Biochemist: The target is an RTX toxin-activating lysine-acyltransferase from Rhodobacterales, and the binder is a nanobody.

The target sequence is MHEPGHFADRAARHFAALRQRDRGGSDPKPPFPDGWFDLDAGLYADFGAMFYLAALVPFHAGRSLAAATSTFEPALRLGQYHIFRSDGFPRAFVSWAGLSPEVERRLALKRTPLRAEEWNGGPSVWLIDFVAPFGHMREIVPRLTENPALRRLRALWLTEGSDSYRIIEWTRAAAGGRVDERVFSPARFARHLDES

The starting nanobody is DVQLVESGGGLVHPGGSLRLSCAASGRTDSLDVTGWFRQAPGKDREFVAAIRSSGGRPYYADSVQGRFTISRDNDKNSVYLQMNSLKPEDTAVYYCAAASIGVPYRYDQLWEYWGRGTQVTVSS

Predicted complex (target, then binder):
Amino acid sequence: MHEPGHFADRAARHFAALRQRDRGGSDPKPPFPDGWFDLDAGLYADFGAMFYLAALVPFHAGRSLAAATSTFEPALRLGQYHIFRSDGFPRAFVSWAGLSPEVERRLALKRTPLRAEEWNGGPSVWLIDFVAPFGHMREIVPRLTENPALRRLRALWLTEGSDSYRIIEWTRAAAGGRVDERVFSPARFARHLDES
Amino acid sequence: DVQLVESGGGLVHPGGSLRLSCAASGRTDSLDVTGWFRQAPGKDREFVAAIRSSGGRPYYADSVQGRFTISRDNDKNSVYLQMNSLKPEDTAVYYCAAASIGVPYRYDQLWEYWGRGTQVTVSS
């Protein structure tokens, strides 16, 4: 039986052929994630919302599509993201990971991509993407830190078109209290981790 | 303000099946994820499965992938764990748990609400 309209099967064969052509005679990583084309329509809609919101923030709009995809897609596939909506429209999104001490140090010092298993490797909660083009930034961290388990949150603060970056740490001592913000250079953050 | 009640545990032979239920009550509208952890005697509590309140794909520990299925019934505020092809290694107390947004779901210490647990024993 020939079913020329069976797009998913044809696409899977196409990507399999590309993976074999792109290999250099060893077992290199494939050019596409495992399970390409296994996202449903709802997840693709969320993916679209992430890119739309990112395009409205100058820093994120300056990222390549590949760079943005490298952090948006793992969060989407792992379900560790939330899109804030009002009046039916996406307004902001956040994604998060629980990092081990070794992985958070690597992220802070080297900014190397997280592997899927590293998103749930430890108790240190990092906001991986934090995109709020309409000014909702001041609402999200206080909301998250009402949860006692999330009284400390961390993130990278990247500057568009620059290799310089900072680490932001938010803390809240008690429910209803003030959310304090500390900003670190990578070197200062490394010392901060060693002191804890 | 959120209460979780497990049911459906019991004794079963290897290869058998059980279905666990978790009924949630209280302020459930703030929850993002509901799932199951288990603890065998002398071992750390480990993640089993999770499902988001928004729907979408369930998440499973590697040790249960393909054998266990988590599902939701929004009308009953309930989450179910269908456990098939049970092995003696699955013997544990199974806990229902729930959390708000921002919680990395595999790390039990970060989850907010916990049931009392239900015993599952797989023995010949």

What is the site like?

Structural biologist: It spans target strands carrying Tyr81, His82, Trp96 and Val125, a helix carrying Arg143 and Leu144, and loops around Gly79, Asn120 and Asn147. The nanobody approaches with its CDR2 and CDR3 loops. Numbering is sequential along each chain, not an antibody scheme. All structures and outcomes here are a prediction model's presumably sensible guesses, not measurements.

Biochemist: Each mutant is built on the best design so far, the incumbent. What about arginine in place of Gly102 and histidine in place of Leu110, in CDR3?

Structural biologist: It ranks far worse. Gly102 grazes the target's Trp96, and Leu110 rests on its Pro123. The mutant cannot be placed reliably, so crowding at 102 is only a possibility.

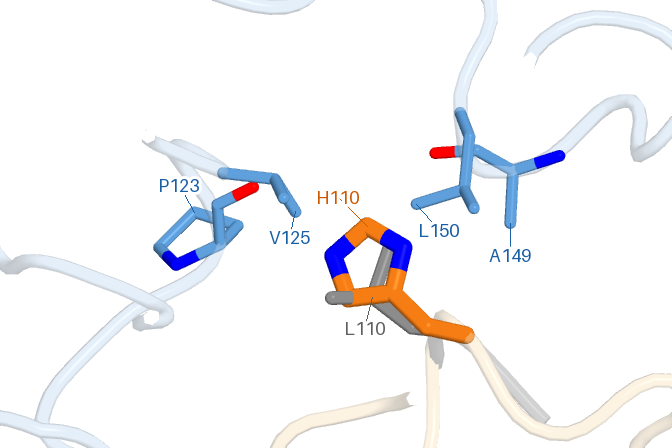
Histidine in place of Leu110, overlaid on the earlier pose, with the old side chain gray, the new orange, and target residues including Pro123 and Val125 blue. Only one of the repeated predictions is pictured each time, with dashes for its possible hydrogen bonds; the discussion ignores those that don't recur across predictions.

Biochemist: And tryptophan in place of Ser100, with asparagine in place of Tyr107?

Structural biologist: The calculation strongly disfavors this CDR3 pair. Ser100 skims target Asn147, while Tyr107 covers target Gly122 and Pro123. Added bulk or the lost ring could be responsible, but no dependable complex emerges.

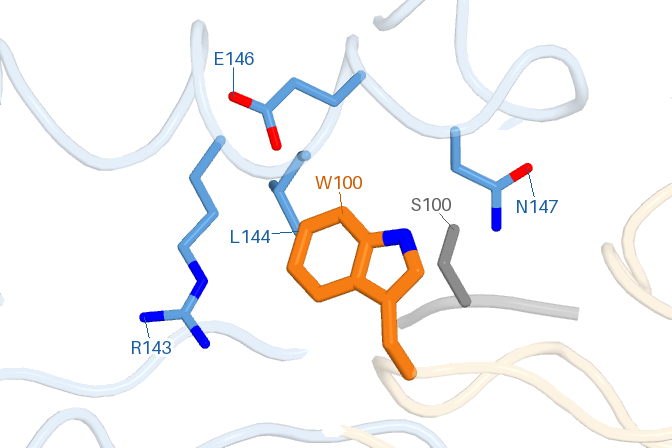
Tryptophan in place of Ser100, near target Glu146 and Asn147.

Biochemist: Alanine in place of Tyr59 and asparagine in place of Tyr105?

Structural biologist: That ranks far lower. Tyr59, in CDR2, hydrogen-bonds to the backbone of target Leu78 and Gly79, which alanine's side chain cannot do. Tyr105, in CDR3, bonds through its own backbone to target Asn120. The mutant's placement is uncertain, and neither mutation can be singled out.

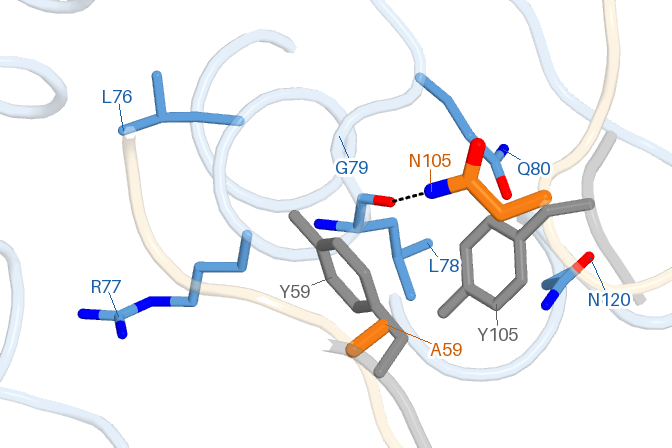
Asparagine in place of Tyr105 and alanine in place of Tyr59, near target Leu78, Gly79 and Asn120.

Biochemist: How does tryptophan in place of Leu110 fare alone?

Structural biologist: It is far inferior by the score. Leucine's spot against target Pro123 may not suit a large ring, though there is no trustworthy pose to confirm that.

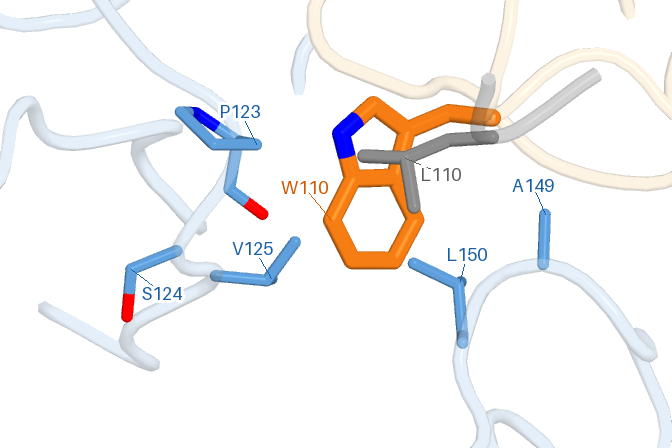
Tryptophan in place of Leu110, near target Pro123 and Val125.

Biochemist: What about lysine in place of Arg52, in CDR2?

Structural biologist: It ranks far better and becomes the incumbent. Arginine merely lies against target Gly79, whereas lysine hydrogen-bonds to the backbone of Gly79 and Tyr81. Its compact ammonium group probably fits among those carbonyls more neatly. The binder's Tyr105 also gains a bond to Gly79.

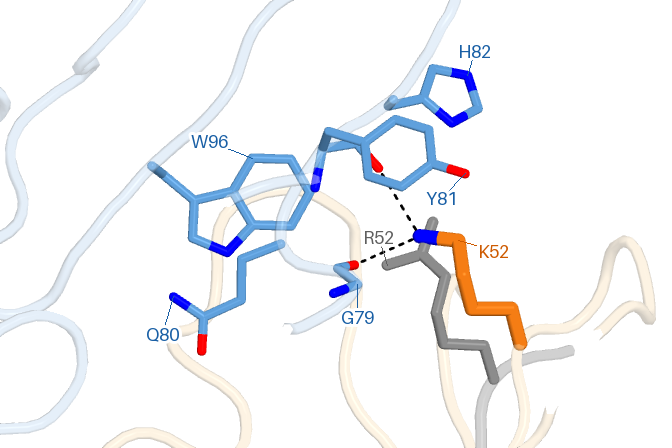
Lysine in place of Arg52, near target Gly79 and Tyr81.

Biochemist: And asparagine in place of Gly102?

Structural biologist: This mutant ranks far lower and has no reliable pose. Gly102 lightly touches target Trp96, Val125, Leu144 and Leu150, a greasy enclosure that presumably accommodates a larger, polar residue poorly.

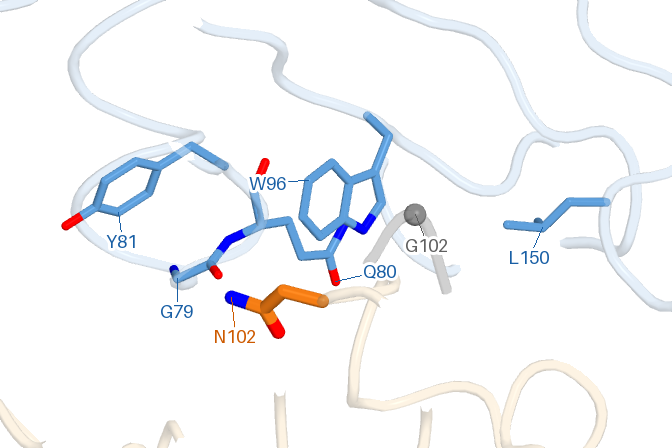
Asparagine in place of Gly102, overlaid on the earlier pose, with target Trp96 and Leu150.

Biochemist: Alanine in place of Val103, with leucine in place of Tyr107?

Structural biologist: That is heavily disfavored. Position 103 keeps its backbone hydrogen bond to target Trp96. But where tyrosine spans the target loop from Gly121 to Pro123, leucine meets only Gly122.

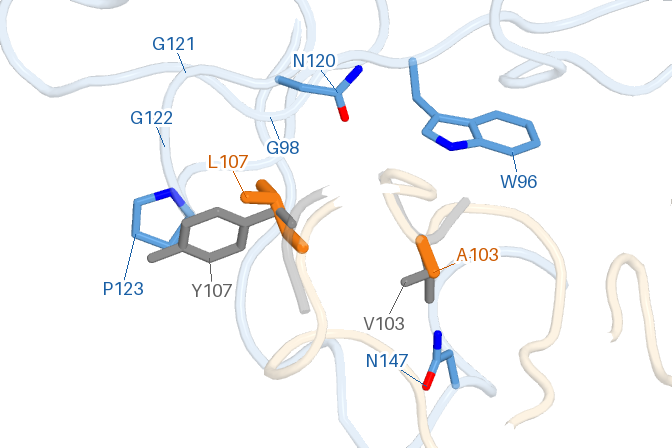
Leucine in place of Tyr107 and alanine in place of Val103, near target Trp96 and Gly122.

Biochemist: What does leucine in place of Tyr107 do by itself?

Structural biologist: It ranks worse than the incumbent. Leucine reaches only target Pro123, suggesting that a flat ring covers this glycine-rich loop better. The drop is milder than with Ala103 included, so Val103 probably contributes too.

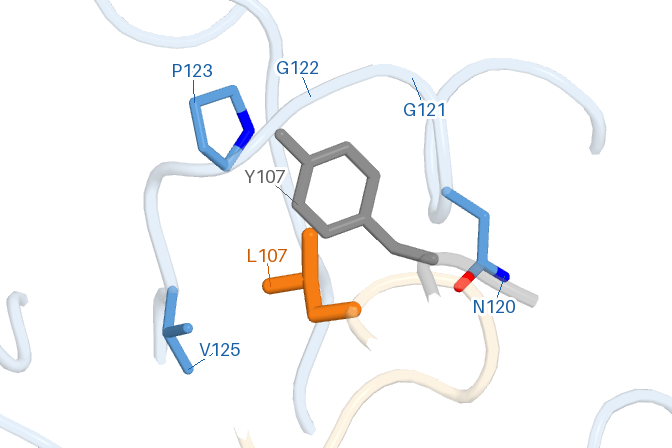
Leucine in place of Tyr107, near target Gly121, Gly122 and Pro123.

Biochemist: And that same leucine with histidine in place of Glu112, also in CDR3?

Structural biologist: The pair is inferior by the score. Leu107 now leans on target Asn120, again leaving tyrosine's patch uncovered. His112 touches target Pro148 but lacks glutamate's hydrogen bond to neighboring Asn147.

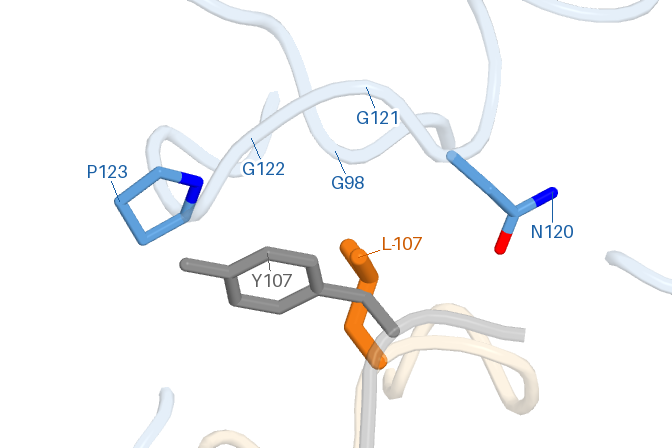
Leucine in place of Tyr107, near target Asn120 and Pro123.

Biochemist: What about valine in place of Pro104 and glycine in place of Glu112?

Structural biologist: The calculation favors this mutant, and both mutations carry forward. Proline sits against target Trp96, Gly98 and Val125, while valine meets Gln80 and Asn120 instead. Gly112 gives up the bond to target Asn147, but the binder's Asp32 gains one to target His82. Removing proline's constraint may let CDR3 resettle, although the two effects cannot be separated.

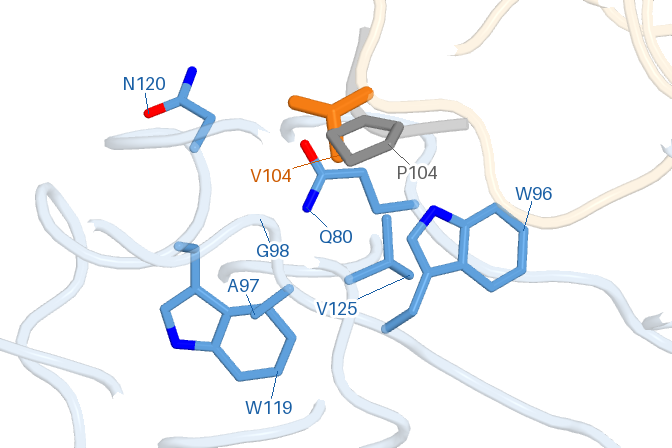
Valine in place of Pro104, near target Gln80 and Asn120.

Biochemist: Asparagine in place of Ser30 in CDR1, with threonine in place of Lys52 and leucine in place of Arg57 in CDR2?

Structural biologist: Together they rank lower. Asn30 adds bonds to target Arg143 and Glu146, and position 57 shifts from target Leu43 to Arg77 and Leu78. The short Thr52, however, loses lysine's bonds to the target backbone, which may outweigh those gains.

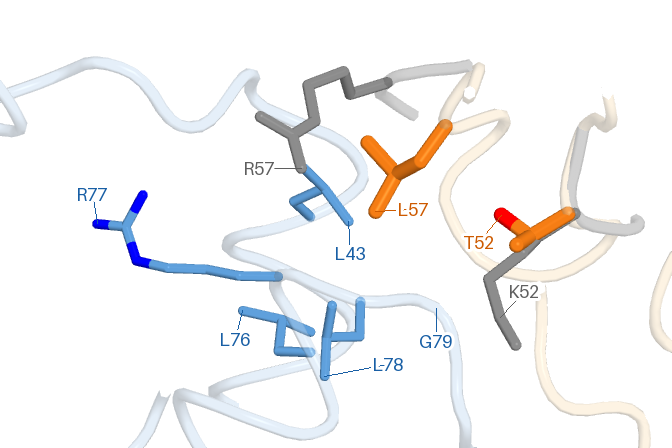
Leucine in place of Arg57 and threonine in place of Lys52, with the old binder overlaid on the new pose, near target Leu43, Leu78 and Gly79.

Biochemist: How about threonine in place of both Ile101 and Val104, and leucine in place of Tyr113?

Structural biologist: This CDR3 mutant ranks far worse. Ile101 nestles among target His82, Trp96, Arg143 and Leu144; threonine bonds to the helix backbone but abandons the rings. Thr104 keeps contact with target Gln80, while Leu113 lets go of target Pro148. Lost hydrophobic packing is a plausible cause.

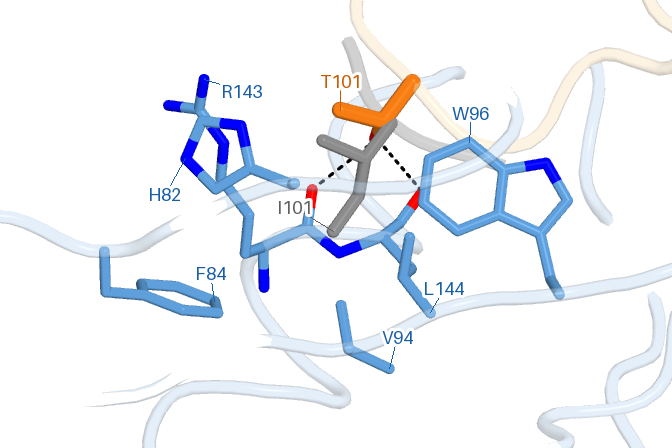
Threonine in place of Ile101, near target His82, Trp96 and Leu144.

Biochemist: And arginine in place of Lys52, proline in place of Val104 and asparagine in place of Arg106?

Structural biologist: By the score, that is far inferior. The reversions restore earlier contacts, sacrificing lysine's bonds to target Gly79 and Tyr81. In CDR3, Arg106 hydrogen-bonds to the backbone of target Asn120, which the shorter asparagine scarcely reaches. Each loss may contribute.

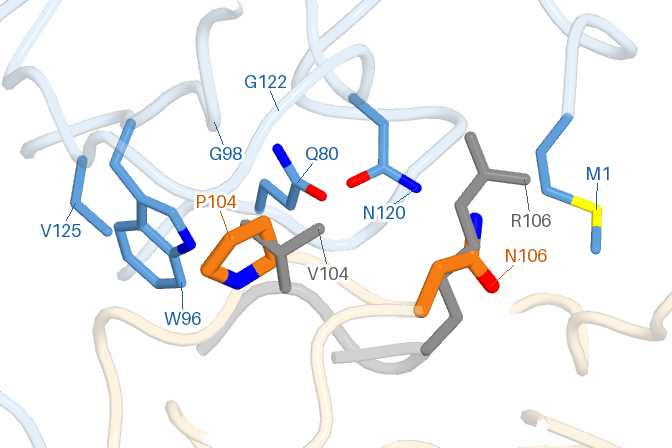
Proline in place of Val104 and asparagine in place of Arg106, near target Gly98, Asn120 and Val125.

Biochemist: Tryptophan in place of both Gly102 and Leu110, with tyrosine in place of Gln109?

Structural biologist: The calculation disfavors it strongly. Trp102 presses into target Val94, Trp96 and nearby leucines, Trp110 extends from target Val125 to Arg151, and Tyr109 stays on target Pro123. Such extensive contacts do not explain the result. Perhaps the bulk displaces CDR3, since the binder's Ile101 loses target Leu144 and its Tyr107 loses a bond to target Asn120.

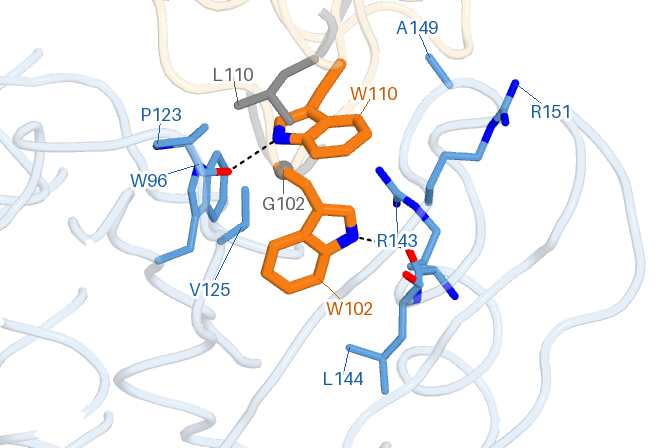
Tryptophan in place of Gly102 and Leu110, near target Trp96, Val125 and Leu144.

Biochemist: What about glycine in place of Ser30, leucine in place of Asp32 and asparagine in place of Gly55?

Structural biologist: It ranks higher and takes over as incumbent. In CDR1, Gly30 makes no lasting contact, and Leu32 replaces a hydrogen bond to target His82 with packing. In CDR2, Asn55 bonds to target Asp46 and Tyr81, where glycine has no stable partner. An amide that both donates and accepts should suit that polar spot, but no single mutation can claim the gain.

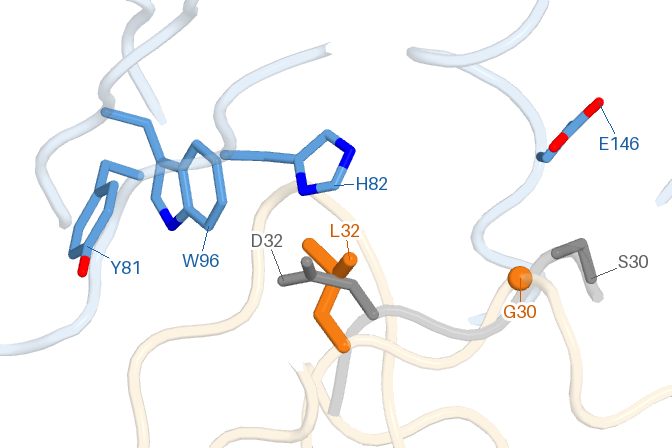
Leucine in place of Asp32 and glycine in place of Ser30, near target His82 and Glu146.

Biochemist: And glycine in place of Asn55, with tryptophan in place of Tyr107?

Structural biologist: That ranks far worse, with no convincing pose. It removes the amide bonded to target Asp46 and Tyr81, along with a tyrosine that now bonds to the target backbone from Asn120 to Gly122. Tryptophan is larger and has no hydroxyl, so it may be a poor substitute.

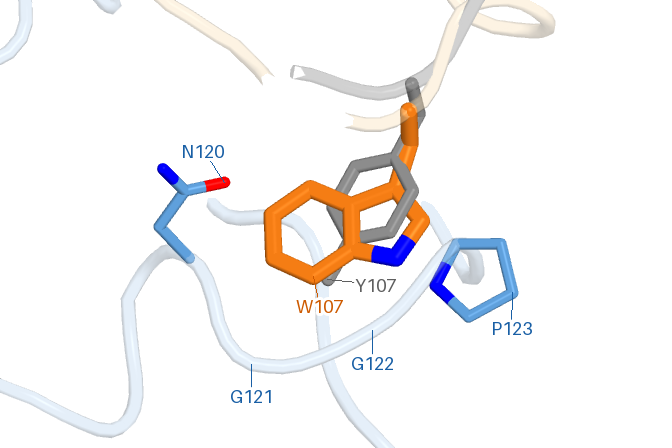
Tryptophan in place of Tyr107, beside target Asn120 through Pro123.

Biochemist: Proline in place of Ser100, and asparagine in place of both Gly102 and Tyr105?

Structural biologist: The mutant is strongly disfavored, and its position is unresolved. In the incumbent, Ser100 brushes target Glu146 and Asn147, Gly102 lies by target Trp96, and Tyr105 bonds to target Gly79. Asn102 alone is very costly in an earlier incumbent, so it could suffice here.

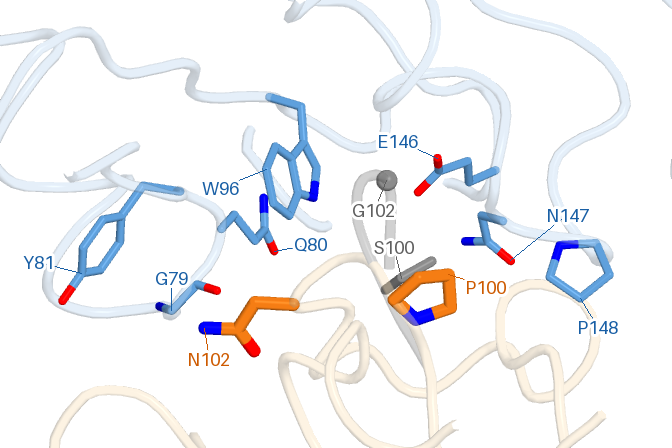
Asparagine in place of Gly102 and proline in place of Ser100, overlaid on the earlier pose, with target Trp96 and Asn147.

Biochemist: What about glutamine in place of Ile101?

Structural biologist: It ranks far lower. Glutamine bonds to the backbone of target Arg143 and Leu144 but forfeits isoleucine's contact with target His82, Phe84 and Trp96. As with threonine, new polar bonds apparently cannot repay the lost packing against those rings.

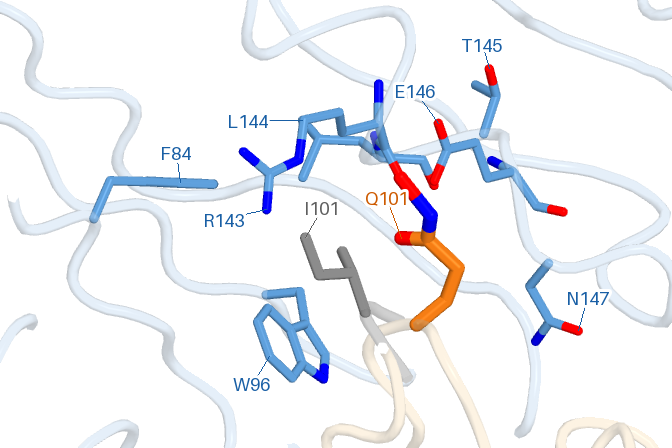
Glutamine in place of Ile101, near target Phe84, Trp96 and Leu144.

Biochemist: Which design ranks best overall?

Structural biologist: The one carrying Gly30, Leu32, Lys52, Asn55, Val104 and Gly112. It ranks far better than the start, and its interface is confidently predicted.

Its sequence is DVQLVESGGGLVHPGGSLRLSCAASGRTDGLLVTGWFRQAPGKDREFVAAIKSSNGRPYYADSVQGRFTISRDNDKNSVYLQMNSLKPEDTAVYYCAAASIGVVYRYDQLWGYWGRGTQVTVSS

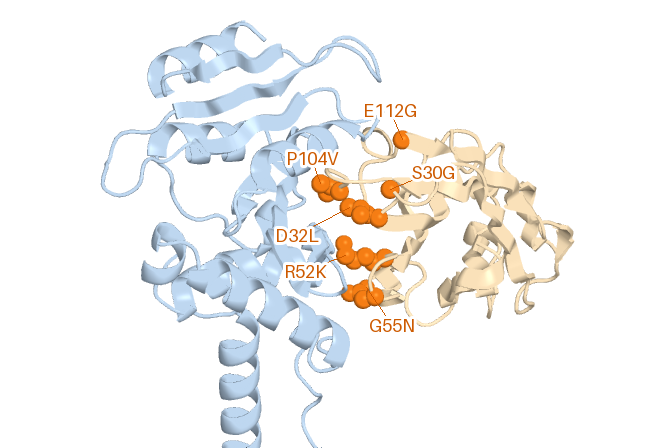
The whole final complex, with the target pale blue, the binder pale orange, and side chains that differ from the start as orange spheres.

Biochemist: So what does this target want from a binder?

Structural biologist: The predictions favor a hydrophobic anchor surrounded by hydrogen bonds, many to the target's backbone. Single mutations give the clearest support: isoleucine at 101 against target Phe84 and Trp96, glycine beside it at 102, lysine at 52 reaching target Gly79 and Tyr81, tyrosine at 107 along the target's Asn120 loop, and leucine rather than tryptophan at 110.

Combined mutations give more tentative support to leucine at 32, asparagine at 55, tyrosines at 59 and 105, valines at 103 and 104, and arginine at 106. The predictions argue against polar side chains at 101, added bulk at 102 or 110, and losing the tyrosine at 107, even when the replacement makes new contacts.